# Replacements in a minibinder against an Ellagibacter N-acetyltransferase

Target, the N-acetyltransferase or possibly one domain of it: MSSQLRAARNAPANSQASATNSTPASSQLHIRLASADDADGIRAVYAPFVSTPVTFEEEVPSCEAYRKRIESICEKYPCLVAEEGGRIVGFAYAHELRERIAFQWNAELSVYLAPAAQGRGAGSCLHAALLELLSLTGIKAVYGVVTSPNPASERLHSAFGFALMGVQPHAGFTCGAWHDVAWYVREIAPFEDAPAPPAPFPAYASAHPDQVNGVIARANESLRL

Starting binder: MLEELAEEMSRRKVKSDDEREVARAIYFNYRERARNAGDPDAAREIAREFRRRLEELREAFSR

Here is the predicted structure of the unmutated complex.
């Protein structure tokens, strides 16, 4: 799973900003929590990346398979979307880094933007909000996995406080070639001697709605910076 | 101290979308450090480091 903070390719979409005289505030670019009901919109953002070496997918997952993927993620991890005019234009979520329960304090993140959302702060705001939510649930280390080389992604990961762990050579075969993957890590909480298991995100959000709403509100305020 | 970091971001004019994205990432990193600061001297040092990082970023993008 790729954690590209910026789309790395010639984007297929070319959107022309169209001025509207009465666009409601809710139709402007904003960030919100996602659910499995958003799977089709998230898939639409993801699908163009499948033909690039950033996803390591063989083909675009079917709508049904992708809905199950998003549902499975949302059962445990936060998932966020950027939305504009009722259309999902970006997303970020975390997922399990490794299966064994001993690794449960780690998460891998993914951030994707449609071309219309690029260069407007959405990627950074999605990323920051995701890290805050993960920290609240008890995740202690977050990993970014990036097709290498990618100097732009390196600058962004360094700026977010991630450190390069190393490059996995010949990590995967996709798009007709072997590709390397760079692994980045950020520790986001202290490592206690007797750590509590992280809370599944839905349970955390049900128990602490004001904390979650605060993260989302701050993310949206930050879009104006 | 968090207000100072946000004010610095609001004032800063950047020349490209790429520079703006990296500046935002730096801001989020230092905002978290400022949130965790224990005293006024630590908070002032965090603000100074933030400003230095933004100047370094500007220099990198000016080449």
């Amino acid at each position: 799973m790729s954690s590209q903070l910026r789309a790395a390719r010639n984007a297929p979409a070319n959107s022309q900003a169209s001025a509207t005289n009465s666009t409601p505030a809710s139709s402007q670019l904003h960030i919100r929590l996602a659910s499995a009901d958003d799977a089709d919109g998230i898939r639409a953002v993801y699908a163009p990346f499948v033909s690039t070496p950033v996803t390591f997918e063989e083909e675009v997952p079917s709508c049904e398979a992708y809905r199950k993927r998003i549902e499975s993620i949302c059962e445990k991890y936060p998932c966020l979307v950027a939305e504009e005019g009722g259309r999902i234009v970006g997303f970020a979520y975390a997922h399990e880094l490794r299966e064994r329960i001993a690794f449960q304090w780690n998460a891998e993140l993914s951030v994707y933007l449609a071309p219309a959302a690029q260069g407007r702060g959405a990627g950074s705001c999605l990323h920051a909000a995701l890290l805050e939510l993960l920290s609240l649930t008890g995740i202690k280390a977050v990993y970014g996995v990036v097709t290498s080389p990618n100097p732009a992604s390196e600058r962004l990961h360094s700026a977010f406080g991630f450190a390069l762990m190393g490059v996995q050579p010949h990590a995967g075969f996709t798009c007709g070639a072997w590709h390397d993957v760079a692994w980045y890590v950020r520790e986001i909480a202290p490592f206690e001697d007797a750590p509590a298991p992280p809370a599944p995100f839905p349970a955390y959000a049900s128990a602490h709605p004001d904390q979650v709403n605060g993260v989302i509100a701050r993310a949206n305020e930050s879009l104006r910076l | 101290m968090l207000e100072e970091l946000a004010e610095e971001m609001s004032r800063r004019k950047v020349k490209s979308d790429d520079e703006r994205e990296v500046a935002r990432a730096i801001y989020f990193n230092y905002r978290e450090r400022a949130r965790n600061a224990g005293d006024p001297d630590a908070a002032r040092e965090i603000a100074r480091e933030f400003r230095r990082r933004l100047e370094e970023l500007r220099e990198a993008f000016s080449r």

The site centered on the target's helical stretches A122–E132 and A152–F160, bordered by the G119–G121 loop and, near the chain's end, R218, S222 and L225. The binder's second helix lay across it.

All structures and binding changes were computed predictions, not measurements. Each design was built on and compared with the baseline, the best binder up to that point.

## Design 1: E21V, R24N, F61W

The replacements were E to V at position 21, R to N at 24 and F to W at 61. Binder E21 had hydrogen-bonded to target S124 and touched L156. Binder R24 had lain against target G121, S124 and L225, bonding to L225's backbone, while binder F61 grazed target R155.

Predicted binding deteriorated sharply. No reliable pose emerged, so lost hydrogen bonds were only a possible cause.

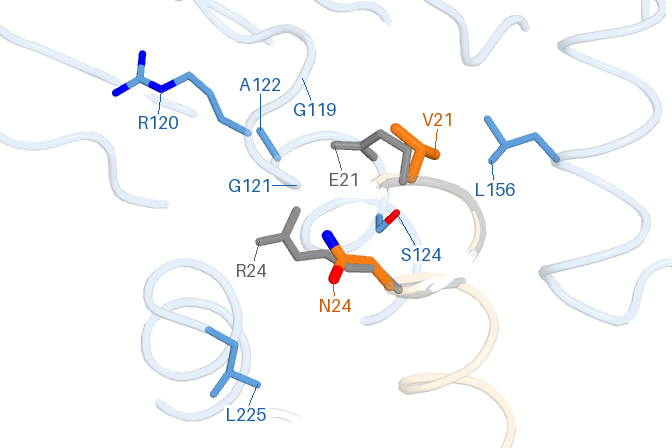
Binder E21V and R24N with target G121, S124, L156 and L225 (old side chains gray, new ones orange, target residues blue). The close-ups each come from a single predicted structure, whose polar contacts are dashed; the text counts only contacts that most of the models share.

## Design 2: A6G, E21K, R24K

This design changed A to G at position 6, which had brushed target L225, along with E to K at 21 and R to K at 24, both contacts of target S124.

It was predicted to bind more weakly than the baseline, and its placement was uncertain. Lysine cannot accept hydrogen bonds as glutamate does, and glycine can loosen a helix, so either might have contributed.

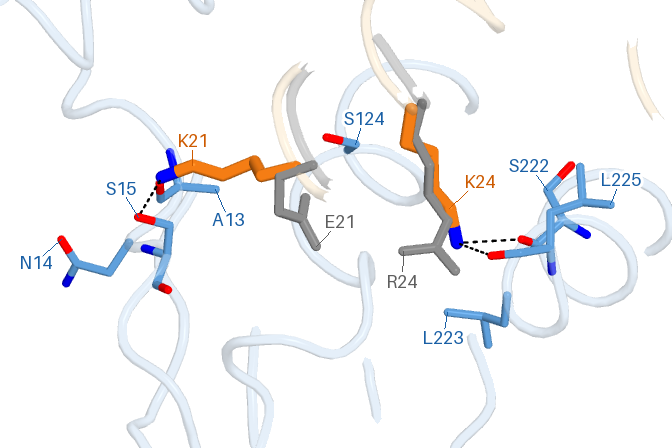
Binder R24K and E21K with target S124, S222 and L225.

## Design 3: M9V, Y27V

M to V at position 9 and Y to V at 27 shortened side chains that had rested on target L225.

The pair was likely a setback for predicted binding. No dependable pose was found, but valine may have been too short to cover that leucine.

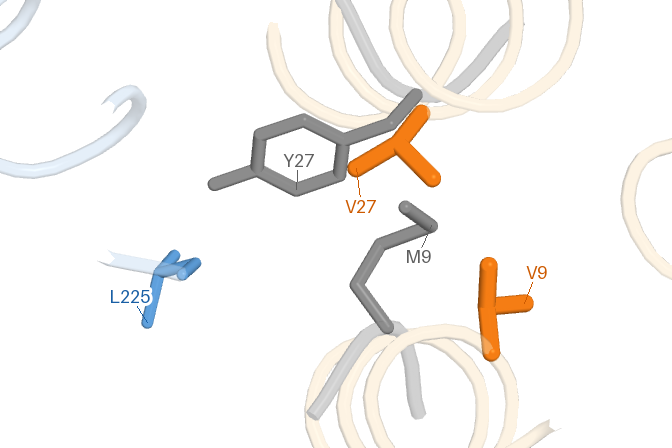
Binder Y27V and M9V with target L225.

## Design 4: E21I, A25V

E to I at position 21 removed the carboxylate beside target S124. A to V at 25 enlarged a residue nestled against target A159 and F160.

The modeled complex was strongly destabilized, with no trustworthy pose. Like valine and lysine, isoleucine lacks glutamate's hydrogen-bond acceptors, although crowding at binder position 25 was also plausible.

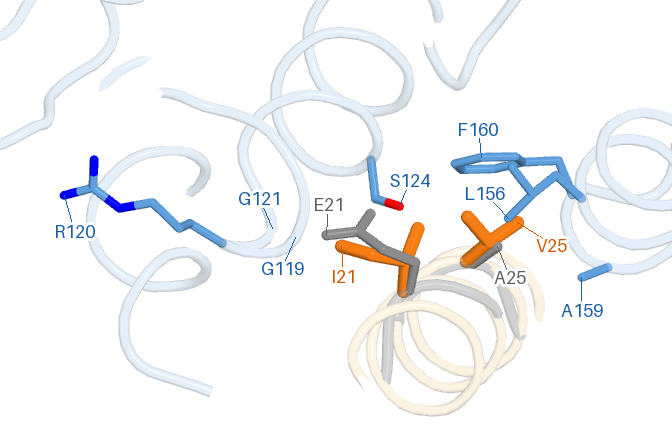
Binder E21I and A25V, laid onto the earlier design's pose, with target S124, L156, A159 and F160.

## Design 5: D18E, R24M

D to E at position 18 lengthened a residue without a steady target contact. R to M at 24 removed the arginine spanning target G121, S124 and L225.

This binder was predicted to stick better than the baseline, and it became the new one. Binder E18 touched target A152 and formed a salt bridge with R155, while binder M24 settled against target S222. The longer acid probably brought its charge within reach, though either replacement could have supplied the gain.

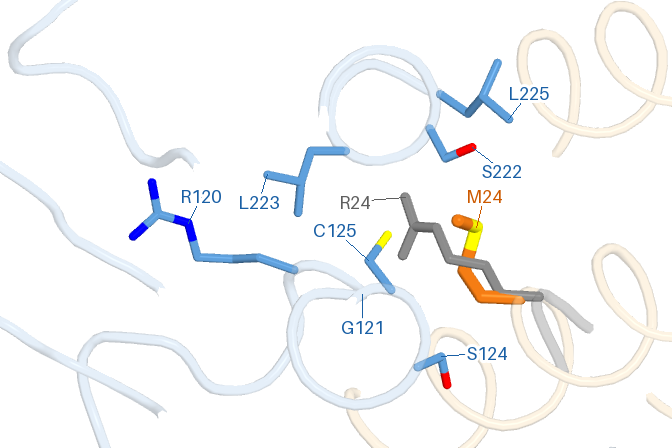
Binder R24M with target G121, S124, S222 and L225.

## Design 6: E18W, R31F

E to W at position 18 and R to F at 31 replaced the salt-bridge partners of target R155 and E132, respectively. Binder R31 had also hydrogen-bonded to target S222, near the like-charged R218.

The predicted interaction lost much of its strength. Binder W18 still touched target A152, but F31 had no steady partner. Losing both charge pairs was the likely cost.

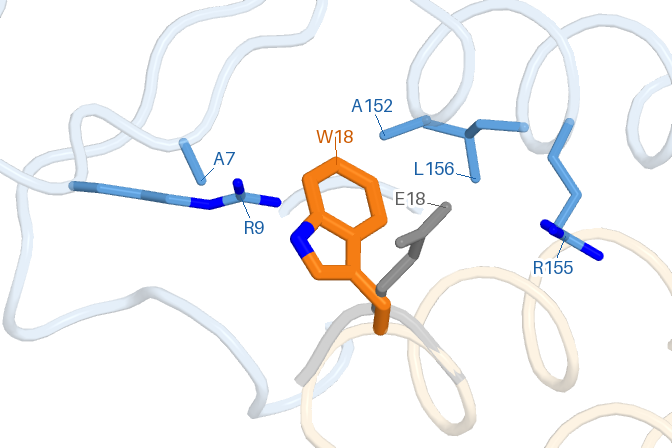
Binder E18W with target A152, R155 and L156.

## Design 7: D17G

D to G at position 17 removed a side chain that had leaned on target G119.

Predicted binding improved, making this the baseline. Binder G17 formed a backbone-to-backbone hydrogen bond with target G119, and binder R20 bonded to the backbones of target R120 and L223. Glycine may have let the start of the helix settle closer to the loop.

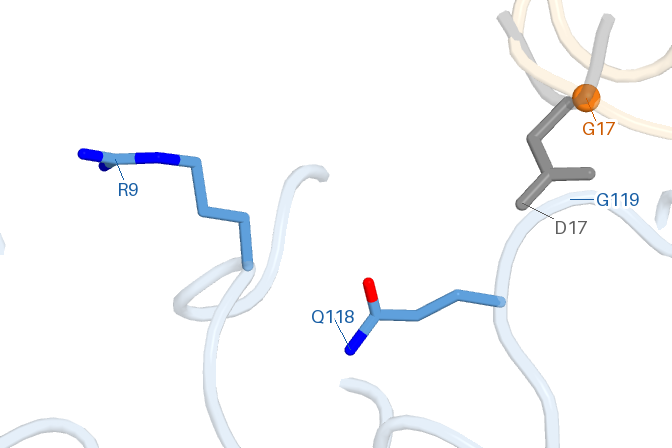
Binder D17G with target Q118 and G119.

## Design 8: F28L

F to L at position 28 shrank a residue that had contacted target S124, C125, A128, F160 and S222.

This binder was expected to bind about as strongly as the baseline, which was retained. Leucine kept all those partners except S222. Binder E21 gained bonds to the backbones of target A122 and G123, while the bonds to G119 disappeared. The largely nonpolar patch apparently did not require an aromatic ring.

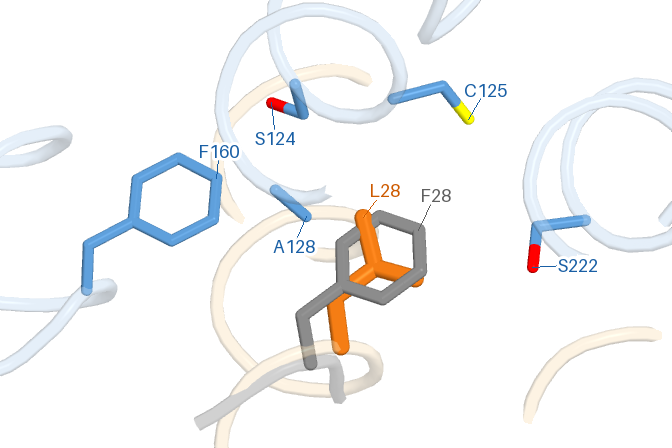
Binder F28L with target S124, C125, A128, F160 and S222.

## Design 9: R20M, M24H, F28L

The replacements were R to M at position 20, M to H at 24 and F to L at 28. Binder R20 had bonded to the backbones of target R120, L223 and L225, binder M24 had touched target S222, and binder F28 had covered the patch around target A128.

The combination was likely a major setback for predicted binding. Binder H24 hydrogen-bonded to target S124 and S222, but binder M20 only grazed target G119, and the first helix lost target L225. Since leucine alone had been tolerated, suspicion fell on binder positions 20 and 24.

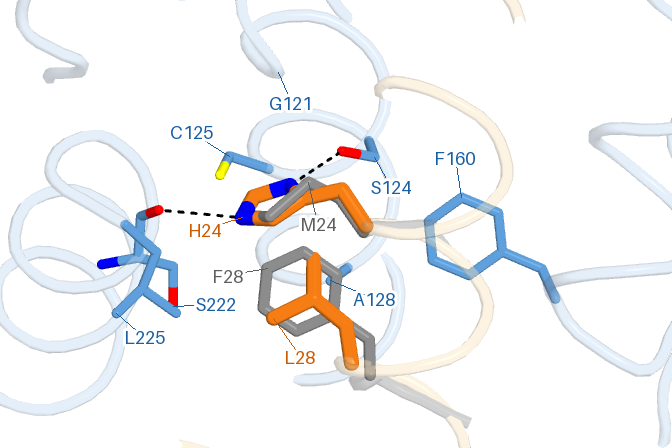
Binder F28L and M24H with target G121, S124, A128 and S222.

## Design 10: E32P, R53M

E to P at position 32 replaced the salt-bridge partner of target R186, and R to M at 53 changed a residue barely reaching target A159.

The modeled complex was destabilized. Neither new residue held a target contact. Proline removed the charge pair and may have distorted the helix, though its effect was not isolated.

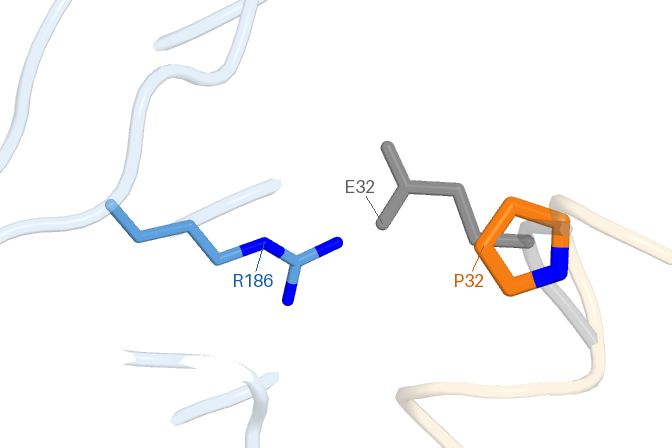
Binder E32P with target R186.

## Design 11: S16A, G17D, R53M

This design made S to A at position 16, G to D at 17 and R to M at 53. Binder S16 had skimmed target G119, binder G17 had bonded to its backbone, and binder R53 had grazed target A159.

It was predicted to stick far worse than the baseline. Binder A16 touched target R120, M53 had no steady partner, and binder E18 lost target A152. The result fitted the earlier preference for glycine, but binder D17 kept the backbone bond, so that bond could not explain the difference.

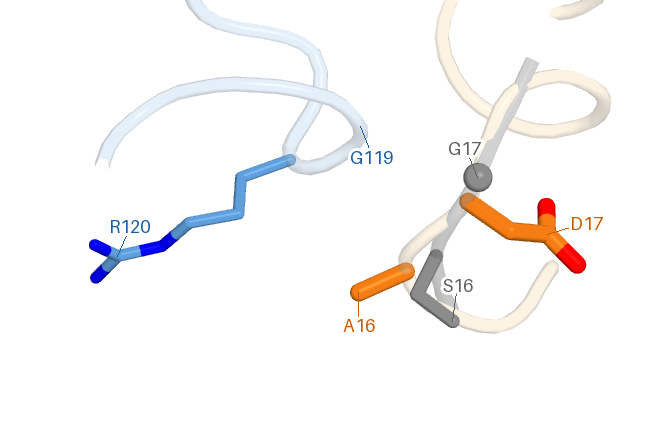
Binder S16A and G17D with target G119 and R120.

## Design 12: S16N, V22W

S to N at position 16 and V to W at 22 altered light contacts, the first with target G119 and the second with target R155, L156 and A159.

The predicted interaction weakened greatly. Binder N16 remained peripheral, while W22 pressed on target R155 and binder E18 lost both A152 and its salt bridge. The bulky ring may have displaced that pairing.

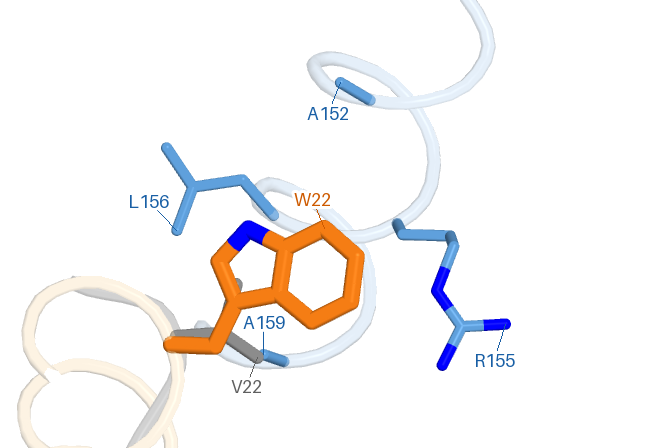
Binder V22W with target A152, R155, L156 and A159.

## Design 13: A25S, Y27F, F28E

The replacements were A to S at position 25, beside target A159 and F160; Y to F at 27, on target L225; and F to E at 28, over the target's A128 patch.

Predicted binding deteriorated steeply, although binder F27 kept target L225, and binder S25 and E28 hydrogen-bonded to target S124 and S222, respectively. Placing a charge against target A128 and F160 probably cost more than those bonds returned.

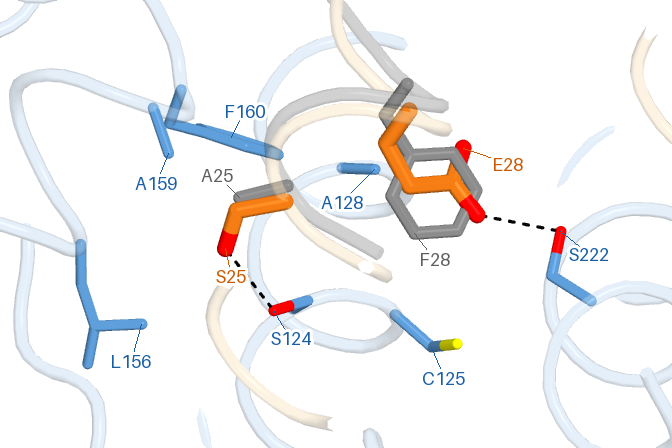
Binder F28E and A25S with target S124, A128, F160 and S222.

## Design 14: Y27L, F28L, R35M

Y to L at position 27 and F to L at 28 trimmed the rings on target L225 and the A128 patch. R to M at 35 removed a positive charge near target R218.

This binder was predicted to bind much more weakly. Binder L27 and M35 barely reached target L225 and R218, respectively, and binder L28 missed target F160. Poorer coverage of L225 may have mattered, as suspected with valine at binder position 27.

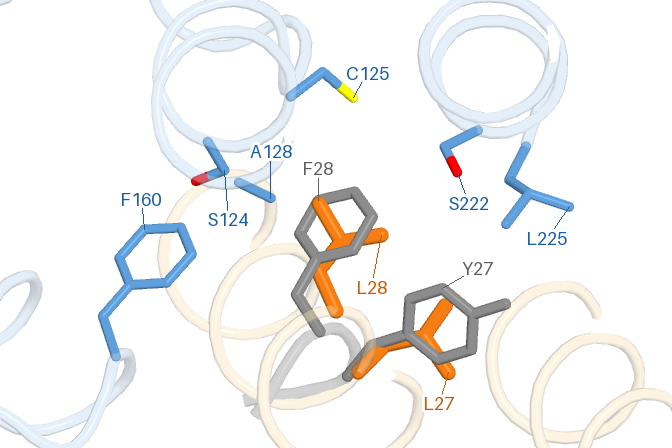
Binder F28L and Y27L with target A128, F160 and L225.

## Design 15: N36R

N to R at position 36 changed a residue with no steady target contact.

For predicted binding it was likely a wash, and the baseline stayed. The arginine found no partner either, consistent with a position outside the interface.

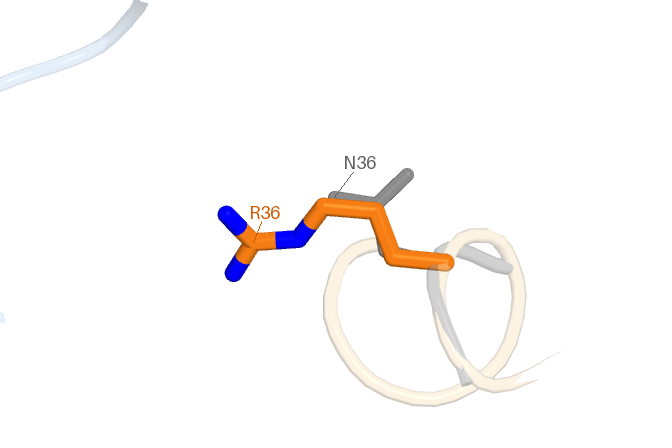
Binder N36R, with no target residue close enough to be drawn.

## Design 16: M24F, A25H

M to F at position 24 and A to H at 25 introduced rings where the binder had touched target S222 and target A159 and F160, respectively.

The modeled complex was destabilized. Binder F24 spread over target G121, S124, C125 and L225, and binder H25 hydrogen-bonded to target S124 and H127. However, binder E18 lost target A152, and binder R20 lost target L223. The added bulk may have shifted the helix, though the contacts gave no clear explanation.

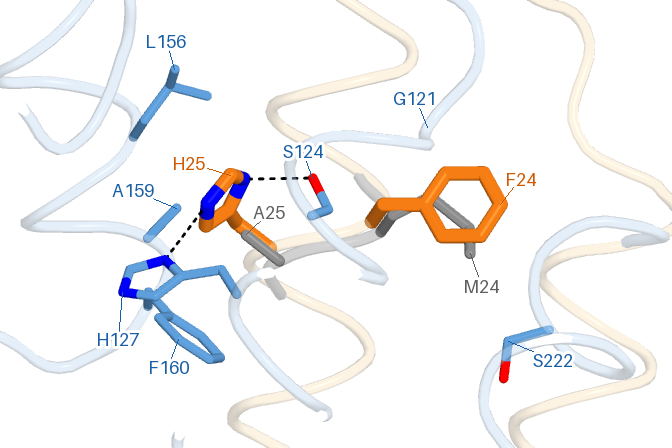
Binder A25H and M24F with target G121, S124, H127 and F160.

## Design 17: S10R, F28L, N29Y

The replacements were S to R at position 10, F to L at 28 and N to Y at 29. Binder S10 had no steady contact, and F28 had covered the target's A128 patch. Binder N29 had touched target F160 and bonded to the backbone of A159.

This binder was predicted to stick better than the baseline, and all three replacements were kept. Binder R10 lay against target L225, L28 held target S124, C125 and A128, and binder Y29 reached across target F160, G161 and R186. Leucine alone had been neutral, so the gain probably involved the new arginine, the tyrosine or both.

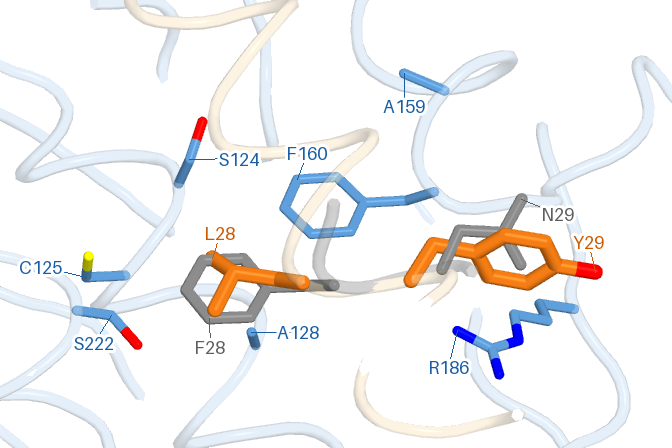
Binder F28L and N29Y with target C125, A128, F160 and R186.

## The resulting binder

Design 17 was the best overall: MLEELAEEMRRRKVKSGEEREVAMAIYLYYRERARNAGDPDAAREIAREFRRRLEELREAFSR

It carried R10, G17, E18, M24, L28 and Y29 in place of the starting residues. Its predicted binding was far better than the start's, and its interface was modeled with confidence.

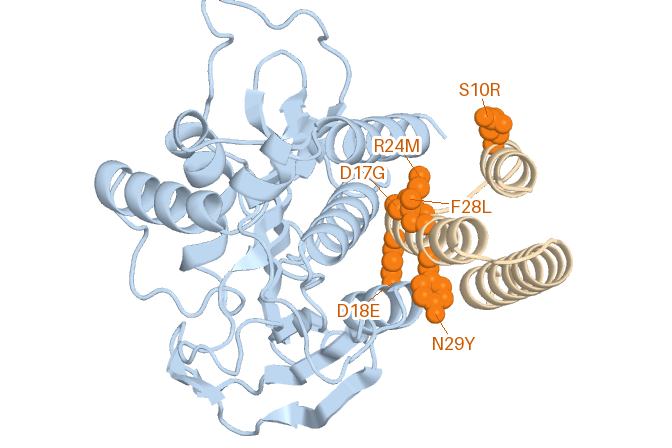
The whole final complex, with the target pale blue, the binder pale orange and side chains that differ from the start as orange spheres.

## What the predictions favored

The predictions favored a nonpolar center on the binder's second helix: flexible M24 and either L28 or F28 against the target's S124–A128 stretch, with small A25 beside target F160. Binder I26 and Y29 extended that surface over target A159–G161. Binder A6, M9, R10 and Y27 covered target L225, and shortening position 27 always accompanied weaker predicted binding.

Polar contacts surrounded the center. Binder E21 hydrogen-bonded to target S124 and the nearby backbone, binder E18 paired with target R155, and binder R31 bonded to target S222. Binder R35 ended up paired with target E132. Beside the target's G119 loop, the favored binders had glycine at position 17 and retained R20.

The predictions argued against replacing binder E21, removing the salt bridges, adding bulk at positions 22, 24 or 25, placing a charge at 28, or putting proline at 32. These cautions remained inferences, because each came from designs carrying several replacements.